The surface this binder covers is mostly a face of β-strands, with exposed hydrophobic side chains in the middle and charged and polar residues around the rim. It belongs to a DUF3047 family protein from Pseudomonadota.

Target sequence: MLAFSSMAPASLAAQGAPAPATAPAVDYASLADLVVQSPLIIDATIRSAAKIKGDEAAGLAPGHTRFYVEADVGTLVRGTSAIPQRVGWVVDAAPDWRGRAPNLKKRRVLAFARPVAGRPDQVQLVTPGAQRDWSPATDSLARRIAKEASAPDAPPIITDIRSAFHVPGALPGEGETQIFLVTEDNRPAALSILRRPGEQPRWSVALTEIIDDAAAAPGRDTLLWYRLACALPPTLPERATASLEPDDSAQAQADYRYVIEQLGPCRNGTNTTSISGDAARG

Starting 92-residue minibinder: MKKFMQWLEQAMSPDYSLELKKMALRFILRQLKKKYGGVSKDAKEQMDDLSKAITTADDEELKEIVEMIKKVIKELEKEMKEDDDDDDDDDD

Predicted starting complex, target first:
């Protein structure tokens, strides 16, 4: 009992994942990238992993190894089709900390995939490495994101900024900015920013035509936060303020900058990765 | 009031989806009511009615609503000018 609880977690964590303590852990945005692309999300345990070499490993990233794996399905995090108890897929695995091909056998994973037409015993990962080690935390987060994305009120995909309106108030430092967003499906979306003297700005996101002063800014690590933080440009496009007088334009730009600062970065930690491009290939 | 006229024109741009036009028009009406709602009770009531009408409007009905908003703006401008004229006469 003592050896299991105290020595196993600490010593295995130190040995099993030593130097890459600085490597990015799965964060909300990285997992959301996978979840929103994936009609199938499978909790499975890999039982066999065969290396793919030669011509069939074309396009493999440096240091990566391509495997064909077969896994026993535990549960479906997301999926409506009948999935056999044993399924296979191709995965490109990053090298371990020693630069070697990882041992995938017996690993419990979440696989982020699409069905393969005519092949019910196979799935295709949404990106070449769209597999994550299973943990209670990763499983719980994937299920939460999938639920958020399936909700009738799920936030839209933001694709652009249309325009900004600004009205100064009666007192210095008072004002209101509304920034109209473009969505993929033409649903309405706007940022609303209210300034009052001596107070931090209040901002919110409106997803209906009715703008409610009582609405709140999105919480971090929600799907609405993800749709904004990972899509909004760092500055307002010139076209969004082109019709505003210079003072109004400057204030709208300051209000937008405040929102960007409050949203924070799309990805946790350092900007160490351009790997999000692999996850967003869908 | 020039700002609000410009925003009405911008909000009816083809680049705005129907739902985005509605958002923009509601914002414009809310700002007009905040700034000028005390100038005319009739104008305030008209703006309240127009804001309600936006909810179910289609593109054609929104064009009519925009023309009505423009009329309200012109009425407000006229009332503010008449007050200025009266004050000038009294001072002279």
């Amino acid at each position: 009992m003592l050896a299991f609880s105290s020595m196993a977690p600490a010593s295995l964590a130190a040995q099993g994942a030593p130097a890459p303590a600085t490597a990015p852990a799965v964060d909300y945005a990285s997992l959301a990238d996978l979840v929103v692309q994936s009609p199938l999300i499978i909790d499975a345990t890999i039982r066999s992993a065969a290396k793919i070499k030669g011509d069939e490993a074309a396009g493999l990233a440096p240091g990566h190894t391509r495997f064909y794996v077969e896994a026993d399905v535990g549960t479906l995090v997301r999926g409506t089709s009948a999935i056999p108890q044993r399924v296979g897929w191709v995965v490109d695995a990053a090298p371990d900390w020693r630069g070697r091909a990882p041992n995938l056998k017996k690993r419990r994973v979440l696989a982020f995939a699409r069905p393969v037409a005519g092949r019910p015993d196979q799935v295709q990962l949404v990106t070449p490495g769209a597999q994550r080690d299973w943990s209670p935390a990763t499983d719980s987060l994937a299920r939460r994101i999938a639920k958020e994305a399936s909700a009738p009120d799920a936030p839209p995909i933001i694709t652009d900024i249309r325009s900004a309106f600004h009205v100064p108030g009666a007192l210095p430092g008072e004002g209101e900015t509304q920034i109209f967003l473009v969505t993929e499906d033409n649903r309405p979306a706007a940022l609303s920013i209210l300034r009052r003297p001596g107070e931090q700005p209040r901002w919110s996101v409106a997803l209906t035509e009715i703008i409610d002063d009582a609405a709140a800014a999105p919480g971090r690590d929600t799907l609405l936060w993800y749709r904004l933080a990972c899509a909004l440009p760092p500055t307002l496009p010139e076209r969004a303020t082109a019709s505003l007088e210079p003072d109004d334009s400057a204030q709208a730009q300051a209000d937008y900058r405040y929102v960007i600062e409050q949203l924070g970065p799309c990805r946790n930690g350092t900007n160490t990765t351009s790997i999000s491009g692999d996850a967003a290939r869908g | 009031m020039k700002k609000f006229m410009q925003w009405l024109e911008q909000a009816m741009s083809p680049d705005y989806s129907l739902e985005l036009k509605k958002m923009a028009l509601r914002f414009i009406l809310r700002q007009l009511k905040k700034k000028y709602g005390g100038v005319s009770k009739d104008a305030k009531e008209q703006m309240d009615d127009l804001s309600k009408a936006i909810t179910t409007a289609d593109d054609e009905e929104l064009k009519e609503i925009v023309e009505m908003i423009k009329k309200v703006i012109k009425e407000l401008e006229k009332e503010m000018k008449e007050d200025d004229d009266d004050d000038d006469d009294d001072d002279d």

Every structure and reported effect here comes from computational prediction rather than measurement. Each mutant is built on the best design so far, the incumbent. Edited residues, spelled in full, belong to the binder; three-letter names belong to the target unless marked otherwise.

Mutant 1 changes lysine 22 to alanine, methionine 23 to tryptophan and alanine 24 to phenylalanine, all in helix 2. The lysine touches Glu209, the methionine nestles among Phe180, Pro188, Ala190, Ala206 and their neighbors, and the alanine meets Phe165 and Phe180. Predicted affinity drops sharply. Both rings find the old partners, but the binder's first loop loses hydrogen bonds to Arg162 and Ser163, perhaps displaced by the added bulk.

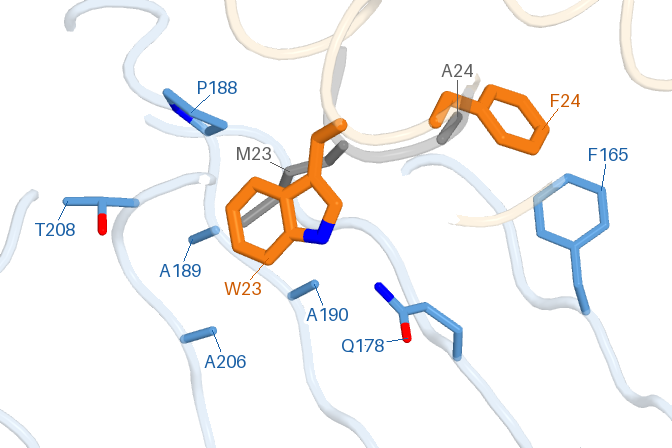
Methionine 23 to tryptophan and alanine 24 to phenylalanine near Phe165, Pro188 and Ala206, with old side chains gray, new ones orange and target residues blue. Here and below, any dashes link polar atoms that lie close in one sampled model; a bond that most other predictions lack is treated as absent in the text.

Mutant 2 changes glutamine 10 to histidine in helix 1, where the amide hydrogen-bonds to Ser243. Predicted recognition is far poorer than the incumbent's. Histidine touches Ser243 without bonding, suggesting that this site needs a flexible polar group with sufficient reach.

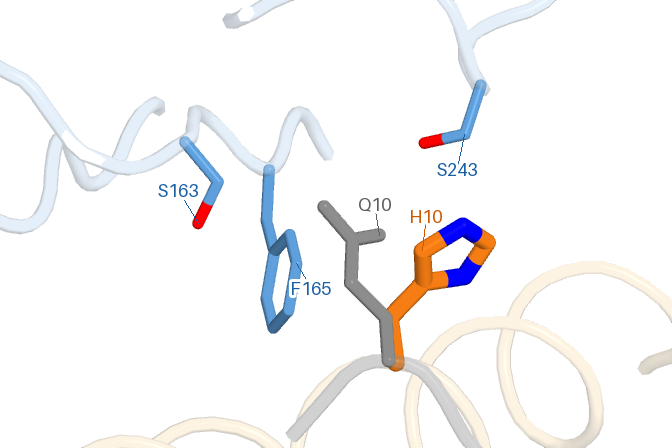
Glutamine 10 to histidine beside Ser163, Phe165 and Ser243.

Mutant 3 combines glutamine 10 to methionine, methionine 23 to glutamate and arginine 26 to lysine. These residues supply the Ser243 bond, the packing around Phe180 and a salt bridge to Glu209, respectively. The edits likely make a much looser binder. The complex is too uncertain to read contacts from, though burying a carboxylate near Glu209 is plausibly costly.

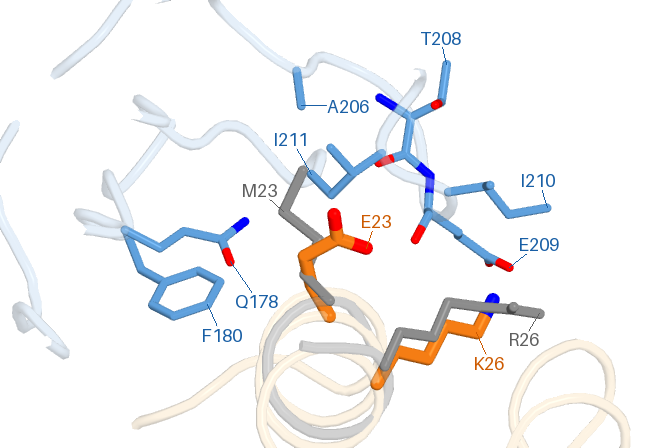
Methionine 23 to glutamate and arginine 26 to lysine near Phe180, Ala206 and Glu209.

Mutant 4 carries glutamine 10 to serine, arginine 30 to tyrosine and threonine 55 to aspartate. The glutamine bonds to Ser243, the arginine pairs with Glu176, and the threonine, in helix 3, grazes Glu209. This variant is predicted to bind far more weakly. Serine and aspartate make no lasting contact, and tyrosine only brushes Glu176 and Asp213. Losing both the hydrogen bond and the salt bridge may explain the fall.

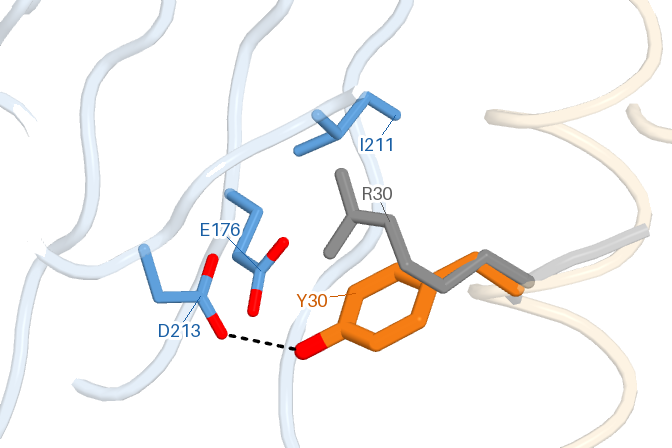
Arginine 30 to tyrosine beside Glu176, Ile211 and Asp213.

Mutant 5 changes tyrosine 16 to tryptophan in the first loop, where the tyrosine rests on Arg162 and hydrogen-bonds to Ser163. The edit favors predicted binding and enters the incumbent. Tryptophan gives up that bond but covers Arg162, Ser163 and Phe180, probably linking the rim to the hydrophobic center. The binder's Gln10 now bonds to Ser163, and its Asp15 forms a salt bridge with Arg162.

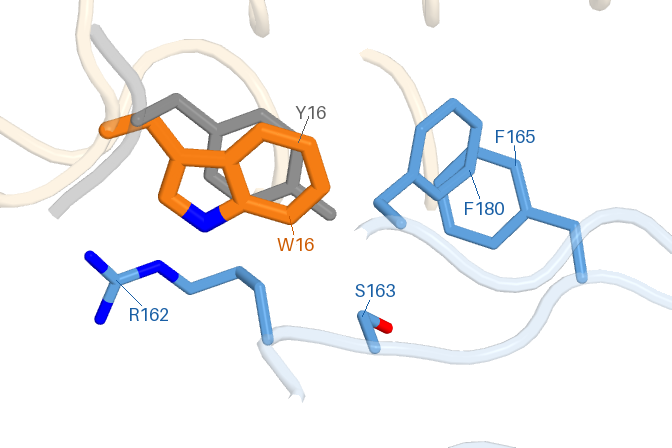
Tyrosine 16 to tryptophan among Arg162, Ser163, Phe165 and Phe180.

Mutant 6 combines glutamine 10 to tyrosine, serine 17 to glutamate and leucine 20 to asparagine. The glutamine bonds to Ser163 and Ser243, the serine touches Asn186, and the leucine lies against Arg162 and Phe180. Predicted affinity falls steeply. Glutamate gains a hydrogen bond to Asn186, but tyrosine bonds to neither serine and asparagine leaves Phe180, losses that presumably outweigh the gain.

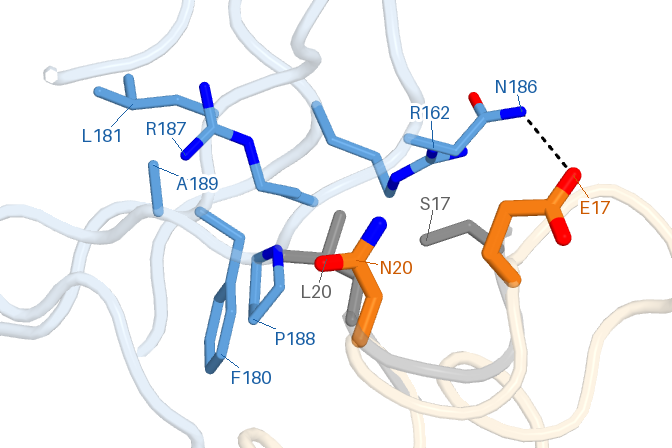
Leucine 20 to asparagine and serine 17 to glutamate near Arg162, Phe180 and Asn186.

Mutant 7 carries glutamate 19 to methionine, lysine 22 to glutamate and phenylalanine 27 to leucine. The glutamate touches Pro188 near the like-charged Glu209, the lysine touches Glu209, and the ring spans Phe165, Val167, Glu176 and Gln178. Modelled recognition is much poorer. Methionine keeps Pro188, but the new glutamate again sets acid against Glu209, and leucine shifts from Phe165 and Val167 toward Phe180 and Ile211. Either could hurt.

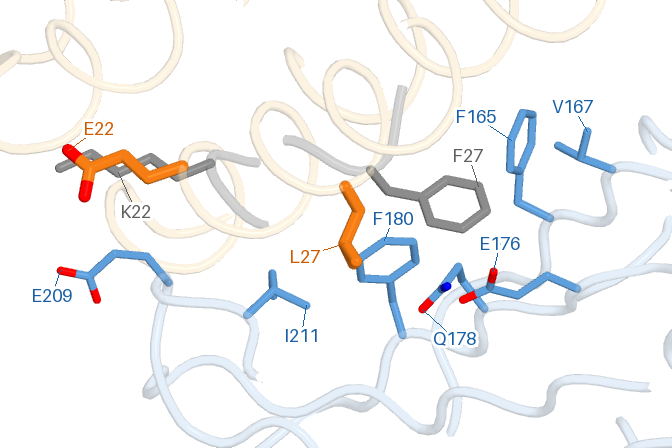
Phenylalanine 27 to leucine and lysine 22 to glutamate near Phe165, Val167 and Glu209.

Mutant 8 changes glutamine 10 to arginine, glutamate 19 to tryptophan and lysine 34 to arginine. The old residues engage Ser163 and Ser243, Pro188, and Glu176, respectively. The result is likely a looser binder than the incumbent. The arginines preserve the hydrogen bonds and the Glu176 salt bridge, and tryptophan touches Pro188 and Glu209, so the contacts leave the decline unexplained.

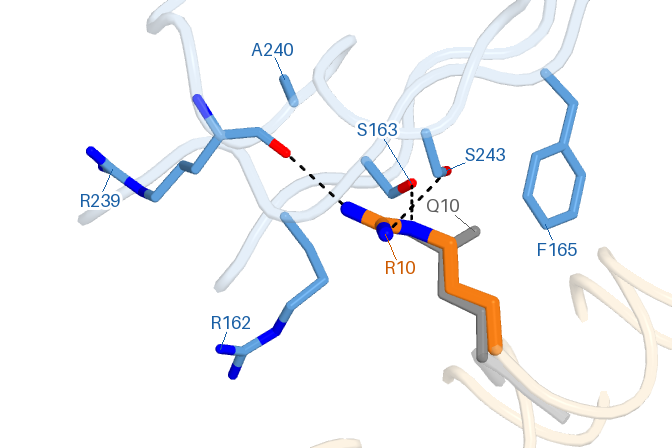
Glutamine 10 to arginine near Ser163, Arg239 and Ser243.

Mutant 9 changes lysine 3, glutamine 6 and glutamine 10 each to arginine. Along helix 1, these pair with Asp248, skim Ser243 and bond to Ser163 and Ser243, respectively. Predicted binding is about level with the incumbent, which stays. Position 3 keeps Asp248, position 6 gains a salt bridge to Glu245, and position 10 bonds to Ser163 and the Arg239 backbone. Solvent-exposed salt bridges often add little, as may be true here.

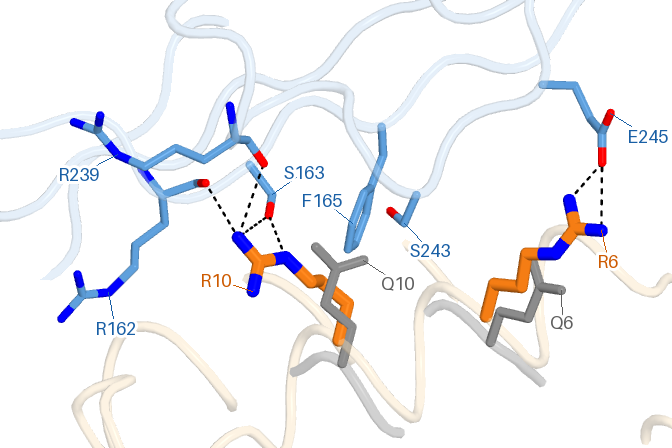
Glutamines 10 and 6 to arginine near Ser163, Arg239, Ser243 and Glu245.

Mutant 10 combines tryptophan 7 to alanine, phenylalanine 27 to isoleucine and isoleucine 28 to leucine. All three touch Phe165; the rings also cover Val167, and tryptophan reaches His166 and Leu244. Together the edits strongly disfavor predicted binding. Alanine retains only Phe165, isoleucine moves toward Phe180 and Ile211, and leucine keeps Phe165. Removing both rings probably leaves this strand poorly covered.

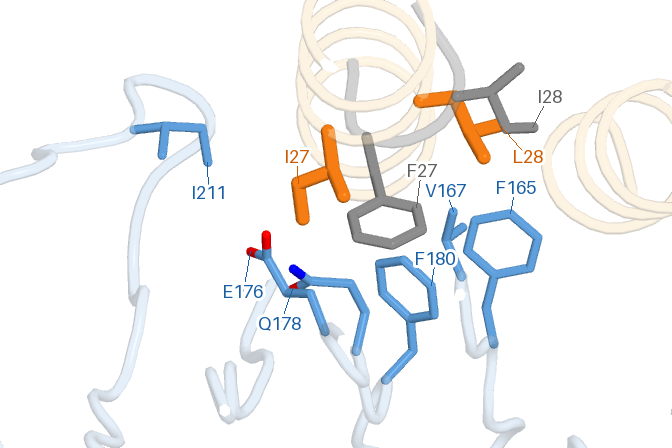
Phenylalanine 27 to isoleucine and isoleucine 28 to leucine near Phe165, Val167 and Phe180.

Mutant 11 carries leucine 20 to phenylalanine, alanine 24 to tyrosine and phenylalanine 27 to methionine. The first two touch Phe180, while the third reaches Phe165 and Val167. Predicted affinity goes down. The new rings add Pro188 and Phe165, but methionine loses Val167, and hydrogen bonds from elsewhere in the binder to Arg162 and Ser163 disappear. As in mutant 1, crowding at position 24 is a possible cause.

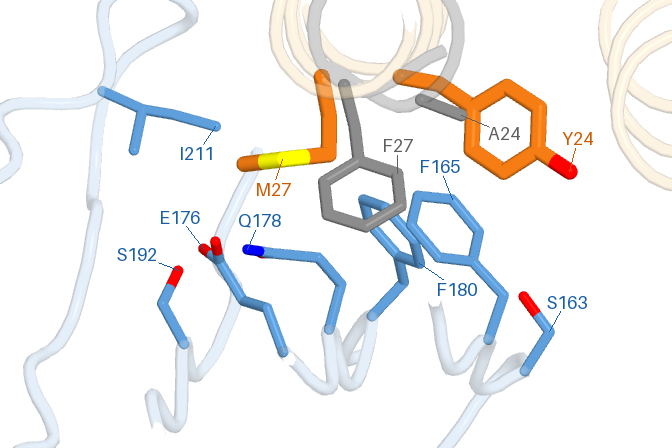
Phenylalanine 27 to methionine and alanine 24 to tyrosine near Phe165, Gln178 and Phe180.

Mutant 12 changes aspartate 15 to glutamate, at a loop position holding Arg162 through a backbone hydrogen bond and a salt bridge. Computed recognition roughly equals the incumbent's, and the edit is not kept. Both interactions survive, so either acid seems to reach.

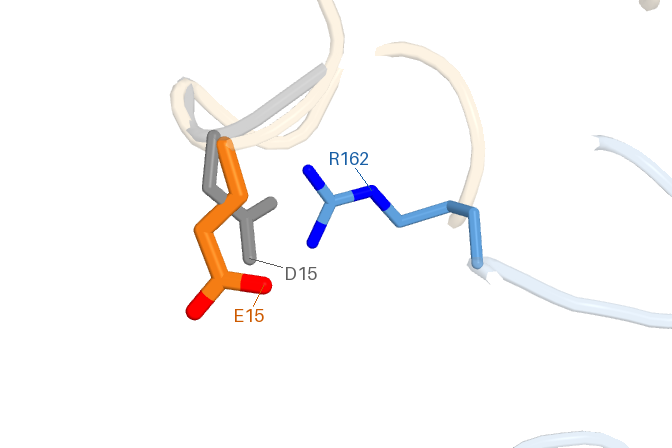
Aspartate 15 to glutamate beside Arg162.

Mutant 13 combines tryptophan 7 to phenylalanine, methionine 23 to asparagine and isoleucine 28 to threonine. The tryptophan and isoleucine share Phe165, and the methionine fills the pocket by Phe180. The edits likely loosen binding. Phenylalanine loses His166, Val167 and Leu244, threonine leaves the target, and asparagine trades most of the pocket packing for hydrogen bonds to Gln178 and the Thr208 backbone. These bonds apparently cannot repay the lost hydrophobic contact.

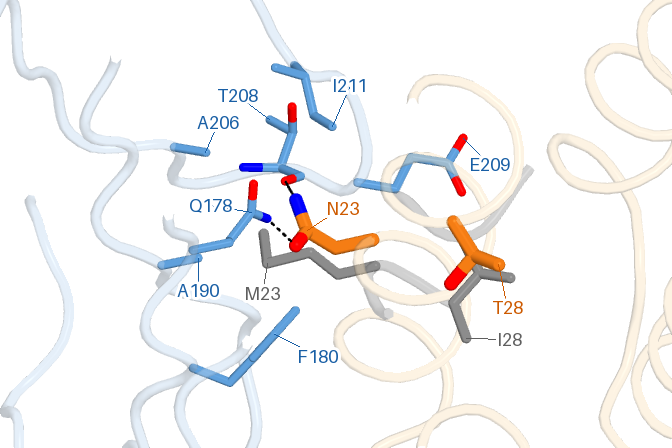
Methionine 23 to asparagine and isoleucine 28 to threonine near Gln178, Phe180 and Thr208.

Mutant 14 changes lysine 3 to arginine, at the salt bridge with Asp248. This variant is predicted to bind much like the incumbent, which stays. Arginine keeps the bridge and adds contact with Pro168, suggesting that either base serves.

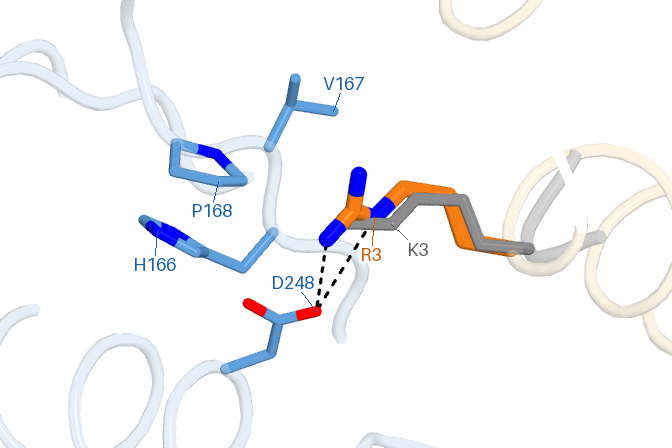
Lysine 3 to arginine near Pro168 and Asp248.

Mutant 15 carries tryptophan 7 to tyrosine, glutamine 10 to glutamate and arginine 26 to methionine. The tryptophan covers Phe165 through Val167 and Leu244, the glutamine bonds to Ser163 and Ser243, and the arginine touches Ile210 and bonds to the Glu209 backbone. The set favors predicted binding and is carried forward. Tyrosine adds a hydrogen bond to the His166 backbone, glutamate keeps both serines while touching Phe165, and methionine rests on Glu209. The binder's Phe4 now meets Val167, and its Arg30 pairs with Asp213. The new backbone bond may help, but no edit is tested alone.

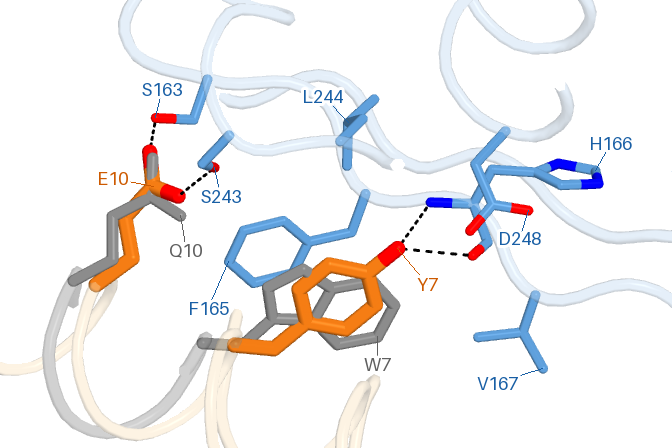
Tryptophan 7 to tyrosine and glutamine 10 to glutamate near Ser163, Phe165, His166 and Ser243.

Mutant 15 is the best design overall, carrying its own edits plus tyrosine 16 to tryptophan. Its modelled interface is confident, and it is predicted to bind far better than the start.

Final sequence: MKKFMQYLEEAMSPDWSLELKKMALMFILRQLKKKYGGVSKDAKEQMDDLSKAITTADDEELKEIVEMIKKVIKELEKEMKEDDDDDDDDDD

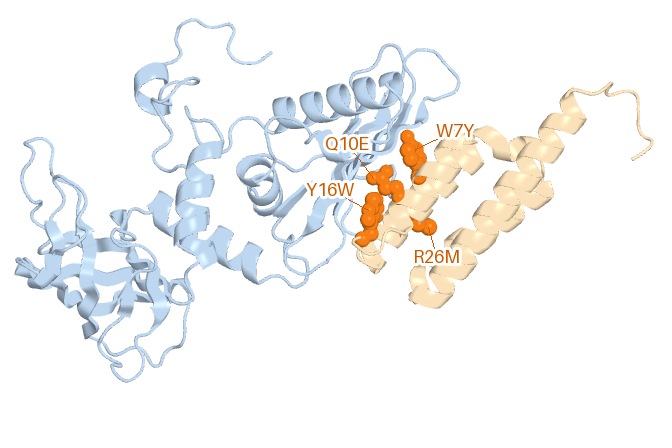
The final complex, target pale blue and binder pale orange, with side chains that differ from the start as orange spheres.

The predictions favor a binder that covers the target's Phe165, Val167 and Phe180 with closely fitted hydrophobic side chains. On the binder, that means aromatics at 7 and 27, tryptophan at 16, leucine at 20, methionine at 23 and a small residue at 24. At the rim, they favor a long, flexible hydrogen-bonding residue at 10 for Ser163 and Ser243, an acid at 15 for Arg162, and bases at 3 for Asp248 and at 30 and 34 for Glu176.

They disfavor histidine at 10. More tentatively, since the evidence comes from combined edits, they argue against polar residues at 20 and 23, bulky rings at 23 and 24, an acid at 22, and loss of the ring at 7 or 27.